The binder covers a largely helical surface of the transposase InsH N-terminal domain-containing protein from Bacillales, where nonpolar side chains lie beside polar and charged ones. All structures and binding outcomes here come from computation, not measurement.

Target sequence: MCNPKITSSNYNTEQATFPLALEEGTGVPLHQKASPTFIPYNNQQGFAIFDIQDLVPANHVARVIDEMVELMDDELFFAHSKGGGRSSFHPKMMTKVILYAYSKKIYSSRGIEETLTEHIPSIWLAAGQQPDHRTINRFRSDHLKTMMDSLFEQMIHQLIEQKGQSSP

Starting minibinder, 78 residues: QSEAVKEALKAAEELLELLDSGDDDMEKLIEKLFKISQQVTEIVEEHKDGGGDPEDIKELLYAFIKAMIKLFAKAKSQ

Predicted complex (target, then binder):
């Protein structure tokens, strides 16, 4: 038969007075069985735990930036910060955040700081951390040039090696 | 903008056009990116007295970063 399992309809259907319905296979799409419903939502107060990366599409530019920066050699950072610096934000994280902001034409340190609360990709790249604009400025002055030089040289080398590895 | 910035920006925009047109000569694309990176490195070195806000080279940074991202994504999309 047809779809009996759901008879709830049985529904039954009481009613043949289906308004309209279809009563039949006219394909009359009277949603007579149910009123329209809306997906519930609550944007007020709430505790929520979710994996932020599920909110960043797999082909998003932020994921490319994440992979690109992760190719960098970590020893770069130790060469500049040898000797027990204080706890600070990870330089790769700071670089990812800044590169993402630049890819969106956001250049000011206050603008970059703002992305860390307004852009899900930036929040993801920063793992929810929120360096302020003074910290961002200091990182750009102290490290970004070196990070860009090295990121770039290492990325070029890896692209060339990947191509060479796929040749016969 | 200085002449060096204008030259690098033109090169980066040309690379972006090649990437957007679907050019798949990876050796050429990588070599172009490499040359642009050397120009950007020198420009950033000369500009470092400007501190943390790269006002004078914003267009170059945008174009260069976008080209890097697109070329890397192209190489990964095998």
């Amino acid at each position: 038969m047809c779809n009996p399992k759901i008879t709830s309809s049985n529904y039954n259907t009481e009613q043949a007075t289906f308004p309209l319905a279809l009563e039949e296979g006219t394909g009359v799409p009277l949603h007579q069985k149910a009123s329209p419903t809306f997906i519930p939502y609550n944007n007020q107060q709430g505790f929520a735990i979710f994996d932020i990366q599920d909110l960043v599409p797999a082909n998003h530019v932020a994921r490319v930036i994440d992979e690109m920066v992760e190719l960098m050699d970590d020893e770069l950072f130790f060469a500049h910060s040898k000797g027990g610096g204080r706890s600070s934000f990870h330089p790769k994280m700071m670089t990812k955040v800044i590169l993402y902001a630049y890819s969106k034409k956001i250049y000011s340190s206050r603008g970059i700081e703002e992305t860390l609360t307004e852009h899900i990709p930036s929040i993801w790249l920063a793992a929810g951390q929120q360096p302020d604009h003074r910290t961002i400025n200091r990182f750009r002055s102290d490290h970004l040039k070196t990070m860009m030089d090295s990121l770039f040289e290492q990325m070029i080398h890896q692209l060339i090696e990947q191509k060479g590895q796929s040749s016969p | 903008q200085s002449e060096a910035v204008k030259e690098a920006l033109k090169a980066a925009e040309e690379l972006l056009e090649l990437l957007d047109s679907g050019d798949d000569d990876m050796e050429k694309l990588i070599e172009k990116l490499f040359k642009i990176s050397q120009q950007v490195t020198e420009i950033v070195e000369e500009h470092k007295d400007g501190g943390g806000d790269p006002e004078d080279i914003k267009e170059l940074l945008y174009a260069f970063i976008k080209a890097m991202i697109k070329l890397f994504a192209k190489a990964k999309s095998q």

Each variant is compared with the parent, the best design so far. Substitutions are always in the binder, and the target's residues are marked as such.

## Variant 1

Problem: Does Ile65 to Thr improve predicted binding, or is it a liability?

Solution: It improves predicted binding greatly, and this variant becomes the parent. In helix 3, Ile65 rests against target Leu99 and Tyr102. Threonine keeps both and adds target Ser103, so a smaller side chain with a hydroxyl seems to suit this partly polar spot.

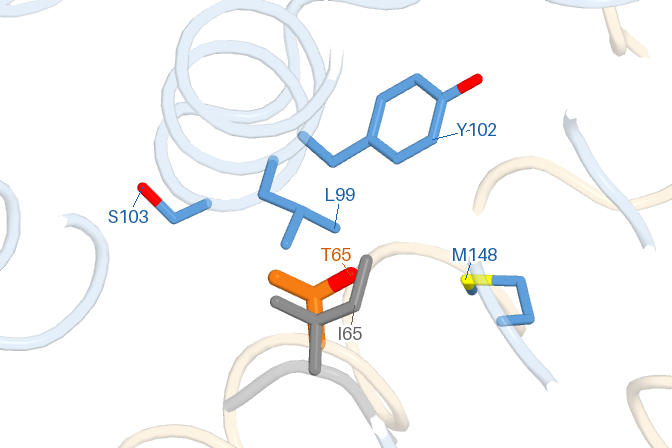
Ile65 to Thr near target Leu99, Tyr102 and Ser103, with the old side chain gray, the new one orange and target residues blue. Here and below, any dashes link polar atoms that lie close in one sampled model; only those that persist from model to model count as bonds in the text.

## Variant 2

Problem: Characterise the predicted outcome of Leu33 to Ile with Lys48 to Arg.

Solution: Essentially unchanged binding, so the parent stays. In helix 2, Ile33 keeps leucine's contact with target Phe152 and adds Ile156. Loop residue Lys48 only grazes target Ser141, whereas arginine hydrogen-bonds to its backbone. Binder Asp53 loses its contacts, including a salt bridge to target Arg140, perhaps offsetting these gains.

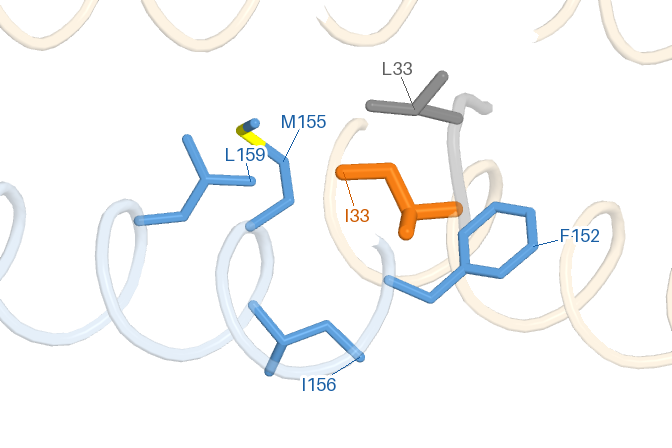
Leu33 to Ile, with target Phe152, Met155, Ile156 and Leu159.

## Variant 3

Problem: Should Ile30 to Gly with Lys48 to Arg be considered a downgrade?

Solution: Yes, a large predicted downgrade. Ile30, in helix 2, leans on target Leu159, while glycine makes no lasting contact and tends to destabilise helices. Arg48 behaves as in variant 2, which points suspicion at the glycine.

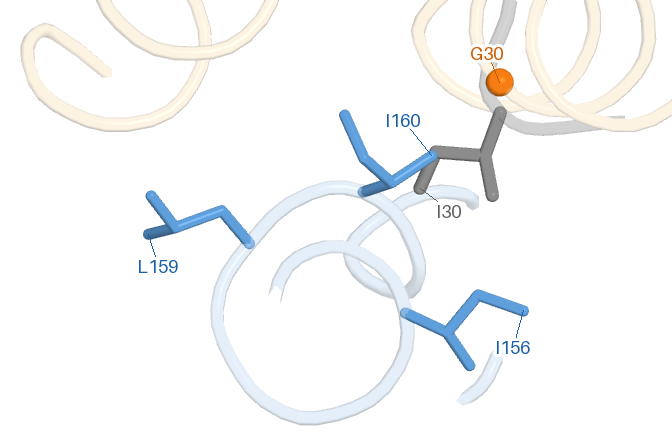
Ile30 to Gly, with target Ile156, Leu159 and Ile160.

## Variant 4

Problem: Do Gly52 to Tyr and Ile69 to Thr help or hurt?

Solution: They hurt predicted binding badly. In the loop, Tyr52 trades glycine's backbone hydrogen bond to target Arg140 for contact with Leu144. In helix 3, Ile69 meets target Val61, Val64 and Ile65; threonine loses Val64 and brings a hydroxyl into a greasy patch. Either could be responsible.

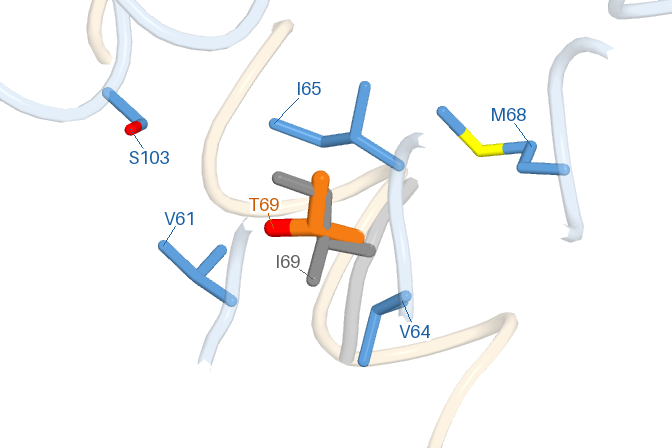
Ile69 to Thr, with target Val61, Val64 and Ile65.

## Variant 5

Problem: Characterise the effect of Leu33 to Phe with Glu42 to Asp.

Solution: Improved predicted binding, and both substitutions carry forward. Phe33 extends leucine's contact with target Phe152 to Met155, plausibly filling this hydrophobic surface better. Position 42, also in helix 2, has no persistent contact either way, but the two effects are not separated.

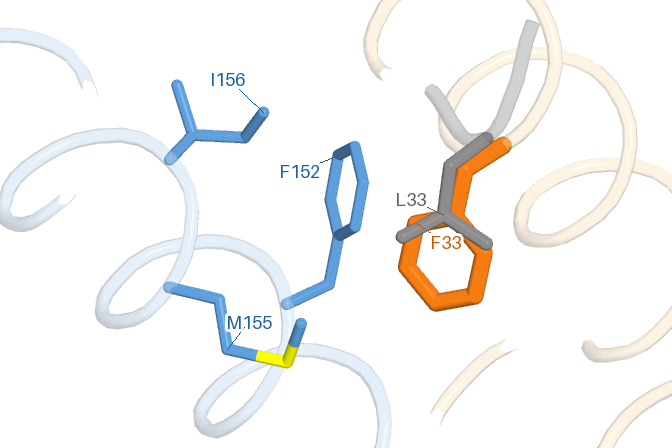
Leu33 to Phe, with target Phe152, Met155 and Ile156.

## Variant 6

Problem: We would like to know whether Phe64 to Tyr is a step down from the parent.

Solution: Yes, a long step down in predicted binding. Phe64, in helix 3, just brushes target Met148, and tyrosine presses against it. The added hydroxyl may be costly to bury in nonpolar surroundings.

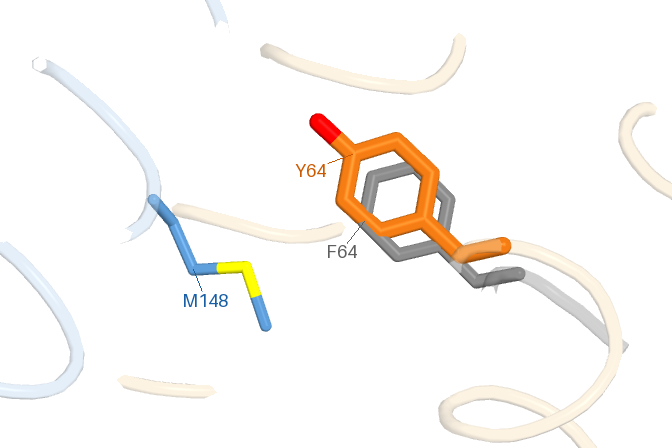
Phe64 to Tyr, with target Met148.

## Variant 7

Problem: Is Thr41 to Lys with Met68 to Leu an improvement or a liability?

Solution: A serious predicted liability. In helix 2, Lys41 keeps threonine's contact with target Lys145 and adds a salt bridge to Asp149. In helix 3, Leu68 retains target Met68 and Met155 but swaps Leu99 for Leu151. Branched leucine may fit worse than flexible methionine, or the neighbouring lysines may repel.

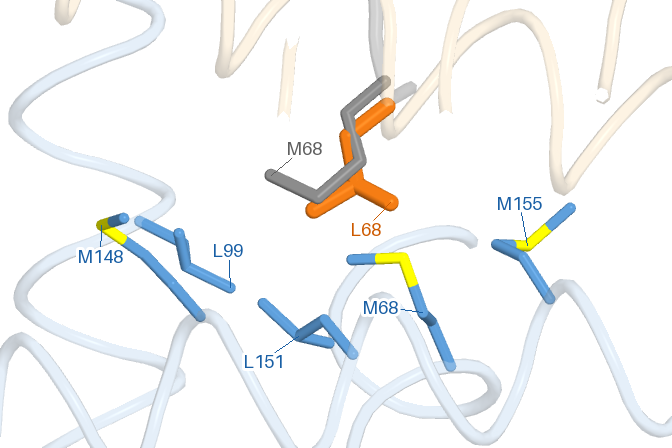
Binder Met68 to Leu, with target Met68, Leu99, Leu151 and Met155.

## Variant 8

Problem: Characterise the outcome of Ala73 to Leu.

Solution: Severely impaired predicted binding. Ala73, in helix 3, scarcely reaches target Val64. Leucine sits against it, while binder Thr65 loses target Leu99, suggesting that the extra bulk shifts the helix.

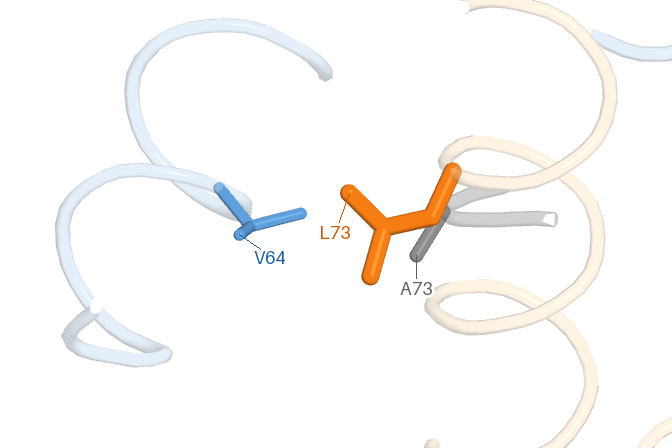
Ala73 to Leu, with target Val64.

## Variant 9

Problem: Is Phe34 to Trp with Leu61 to Ile a downgrade?

Solution: Yes, a predicted downgrade. In helix 2, Trp34 reaches target Ile156, which the parent's phenylalanine does not reliably touch. In helix 3, Leu61 spans target Tyr102 and Tyr107, but isoleucine keeps only Tyr102, a possible cause of the decline.

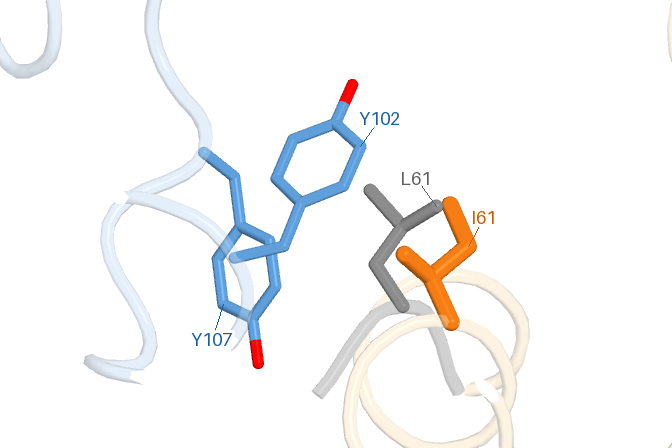
Leu61 to Ile, with target Tyr102 and Tyr107.

## Variant 10

Problem: Does Phe34 to Lys improve binding, or weaken it?

Solution: Neither; it is predicted to be neutral, and the parent stays. Lysine touches target Ile156, where phenylalanine has no firm contact. An aromatic ring appears unnecessary here.

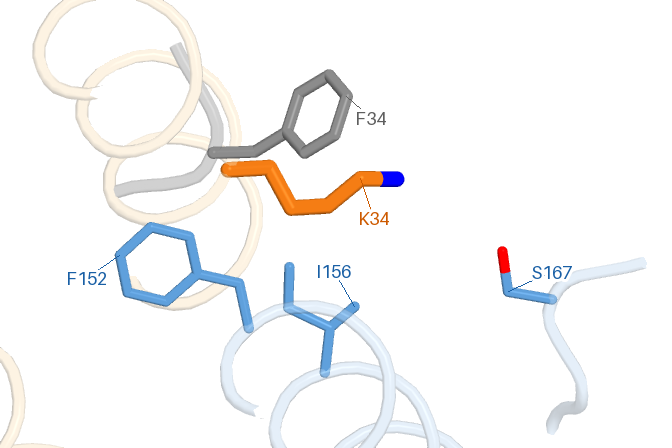
Phe34 to Lys, with target Phe152 and Ile156.

## Variant 11

Problem: Characterise the outcome of Glu27 to Lys with Leu61 to Ala.

Solution: Greatly impaired predicted binding. Glu27, in helix 2, lightly touches target Lys163; lysine loses that contact and brings a like charge. Ala61 keeps target Tyr102 but falls short of Tyr107. Both may contribute.

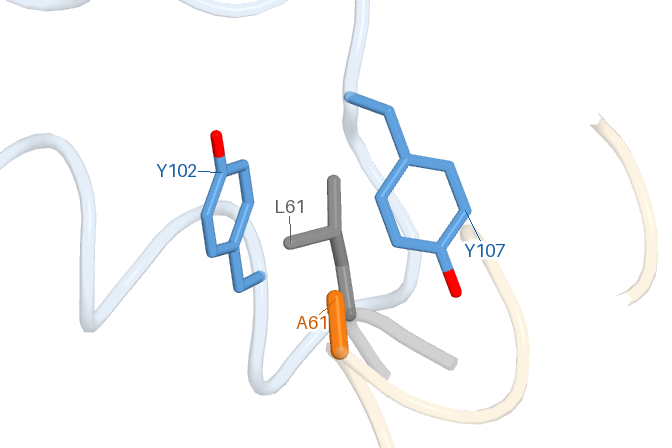
Leu61 to Ala, with target Tyr102 and Tyr107.

## Variant 12

Problem: Should Ile30 to Ala with Thr41 to Gly count as a downgrade?

Solution: No, the prediction is essentially a lateral move, and the parent stays. Ala30 gives up target Ile156 but, unlike the earlier glycine, holds Leu159. Gly41 keeps only a trace of threonine's contact with target Lys145. Neither position seems to need bulk.

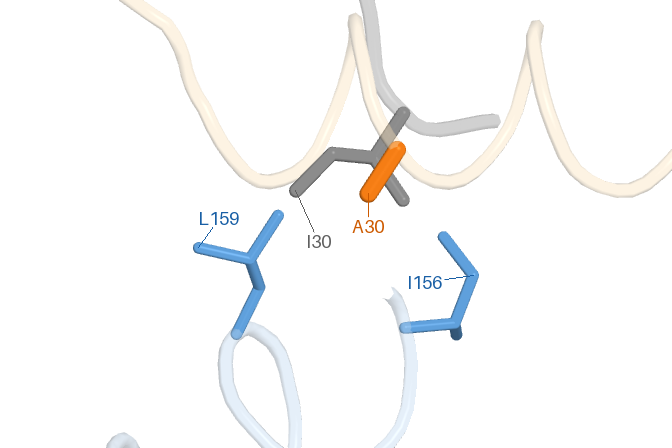
Ile30 to Ala, with target Ile156 and Leu159.

## Variant 13

Problem: Do Gly51 to Ile and Gly52 to Glu improve binding, or are they a liability?

Solution: They improve predicted binding, giving a new parent. Gly51 makes a backbone hydrogen bond to target Asn137; Ile51 makes one to Arg140 instead and nestles against Arg140 and Ser141. Gly52 only skims target Asn137 and Arg140, whereas the Glu52 backbone hydrogen-bonds to both and to the Ser109 backbone. Together they may steady a flexible loop.

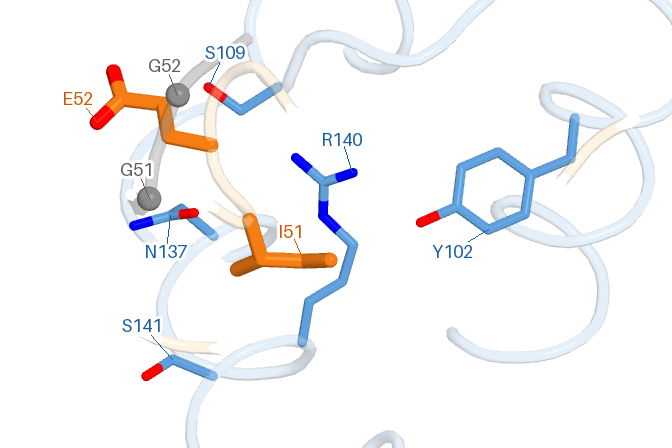
Gly51 to Ile and Gly52 to Glu, with target Ser109, Asn137, Arg140 and Ser141.

## Variant 14

Problem: Characterise the effect of Tyr62 to His.

Solution: Impaired predicted binding. In helix 3, both rings touch target Ser103, Lys105 and Tyr107, so those contacts do not explain it. Binder Glu52 loses its bonds to target Ser109 and Arg140, hinting at an indirect effect.

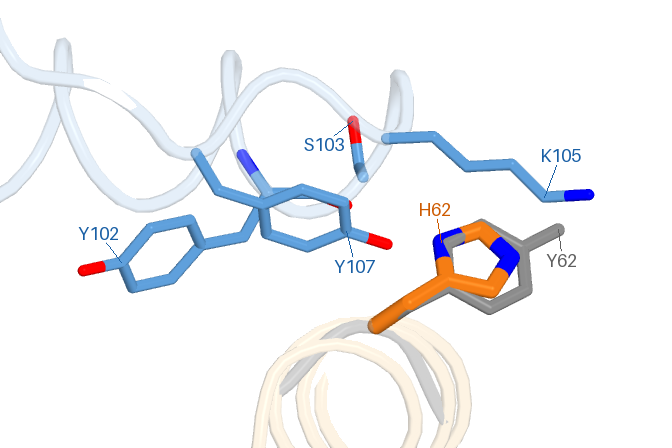
Tyr62 to His, with target Ser103, Lys105 and Tyr107.

## Variant 15

Problem: We would like to know whether Ile51 to Met with Leu61 to Arg is a downgrade.

Solution: Yes, a steep predicted downgrade. Met51 loses isoleucine's hold on target Arg140 and Ser141. Arg61 keeps both target tyrosines and hydrogen-bonds to Tyr102, but puts a charge where leucine is nonpolar. The blame cannot be divided.

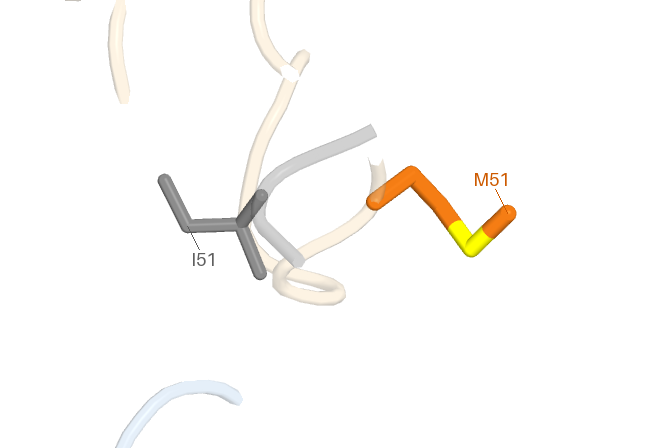
Ile51 to Met, with the old binder laid onto the new pose and no target residue near enough to draw.

## What the target wants

Variant 13 is the best overall, predicted to bind far better than the start. It carries Leu33 to Phe, Glu42 to Asp, Gly51 to Ile, Gly52 to Glu and Ile65 to Thr.

Final sequence: QSEAVKEALKAAEELLELLDSGDDDMEKLIEKFFKISQQVTDIVEEHKDGIEDPEDIKELLYAFTKAMIKLFAKAKSQ

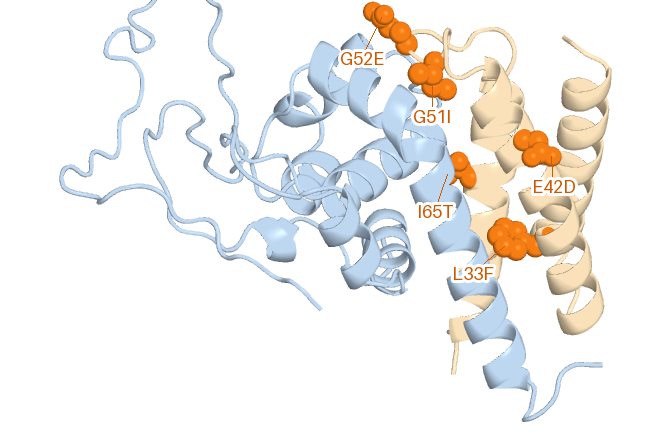
The final complex, with the target pale blue, the binder pale orange and side chains that differ from the start as orange spheres.

The predictions favor a hydrophobic core: binder Phe33 and Phe64 by target Phe152, binder Met68 and Phe72 by target Met155, and binder Ile69 on target Val61, Val64 and Ile65. Alongside it they favor the small, polar Thr65, with Leu61 and Tyr62 at the target's Tyr102 to Tyr107 stretch. In the loop, Ile51 and Glu52 together supply backbone hydrogen bonds around target Arg140. Binder positions 30, 34 and 41 show some tolerance.

The predictions argue against a hydroxyl on binder Phe64, bulk at Ala73 and histidine at 62. With less certainty, since these come in pairs, they also discourage glycine at 30, leucine at 68, threonine at 69 and replacing Leu61.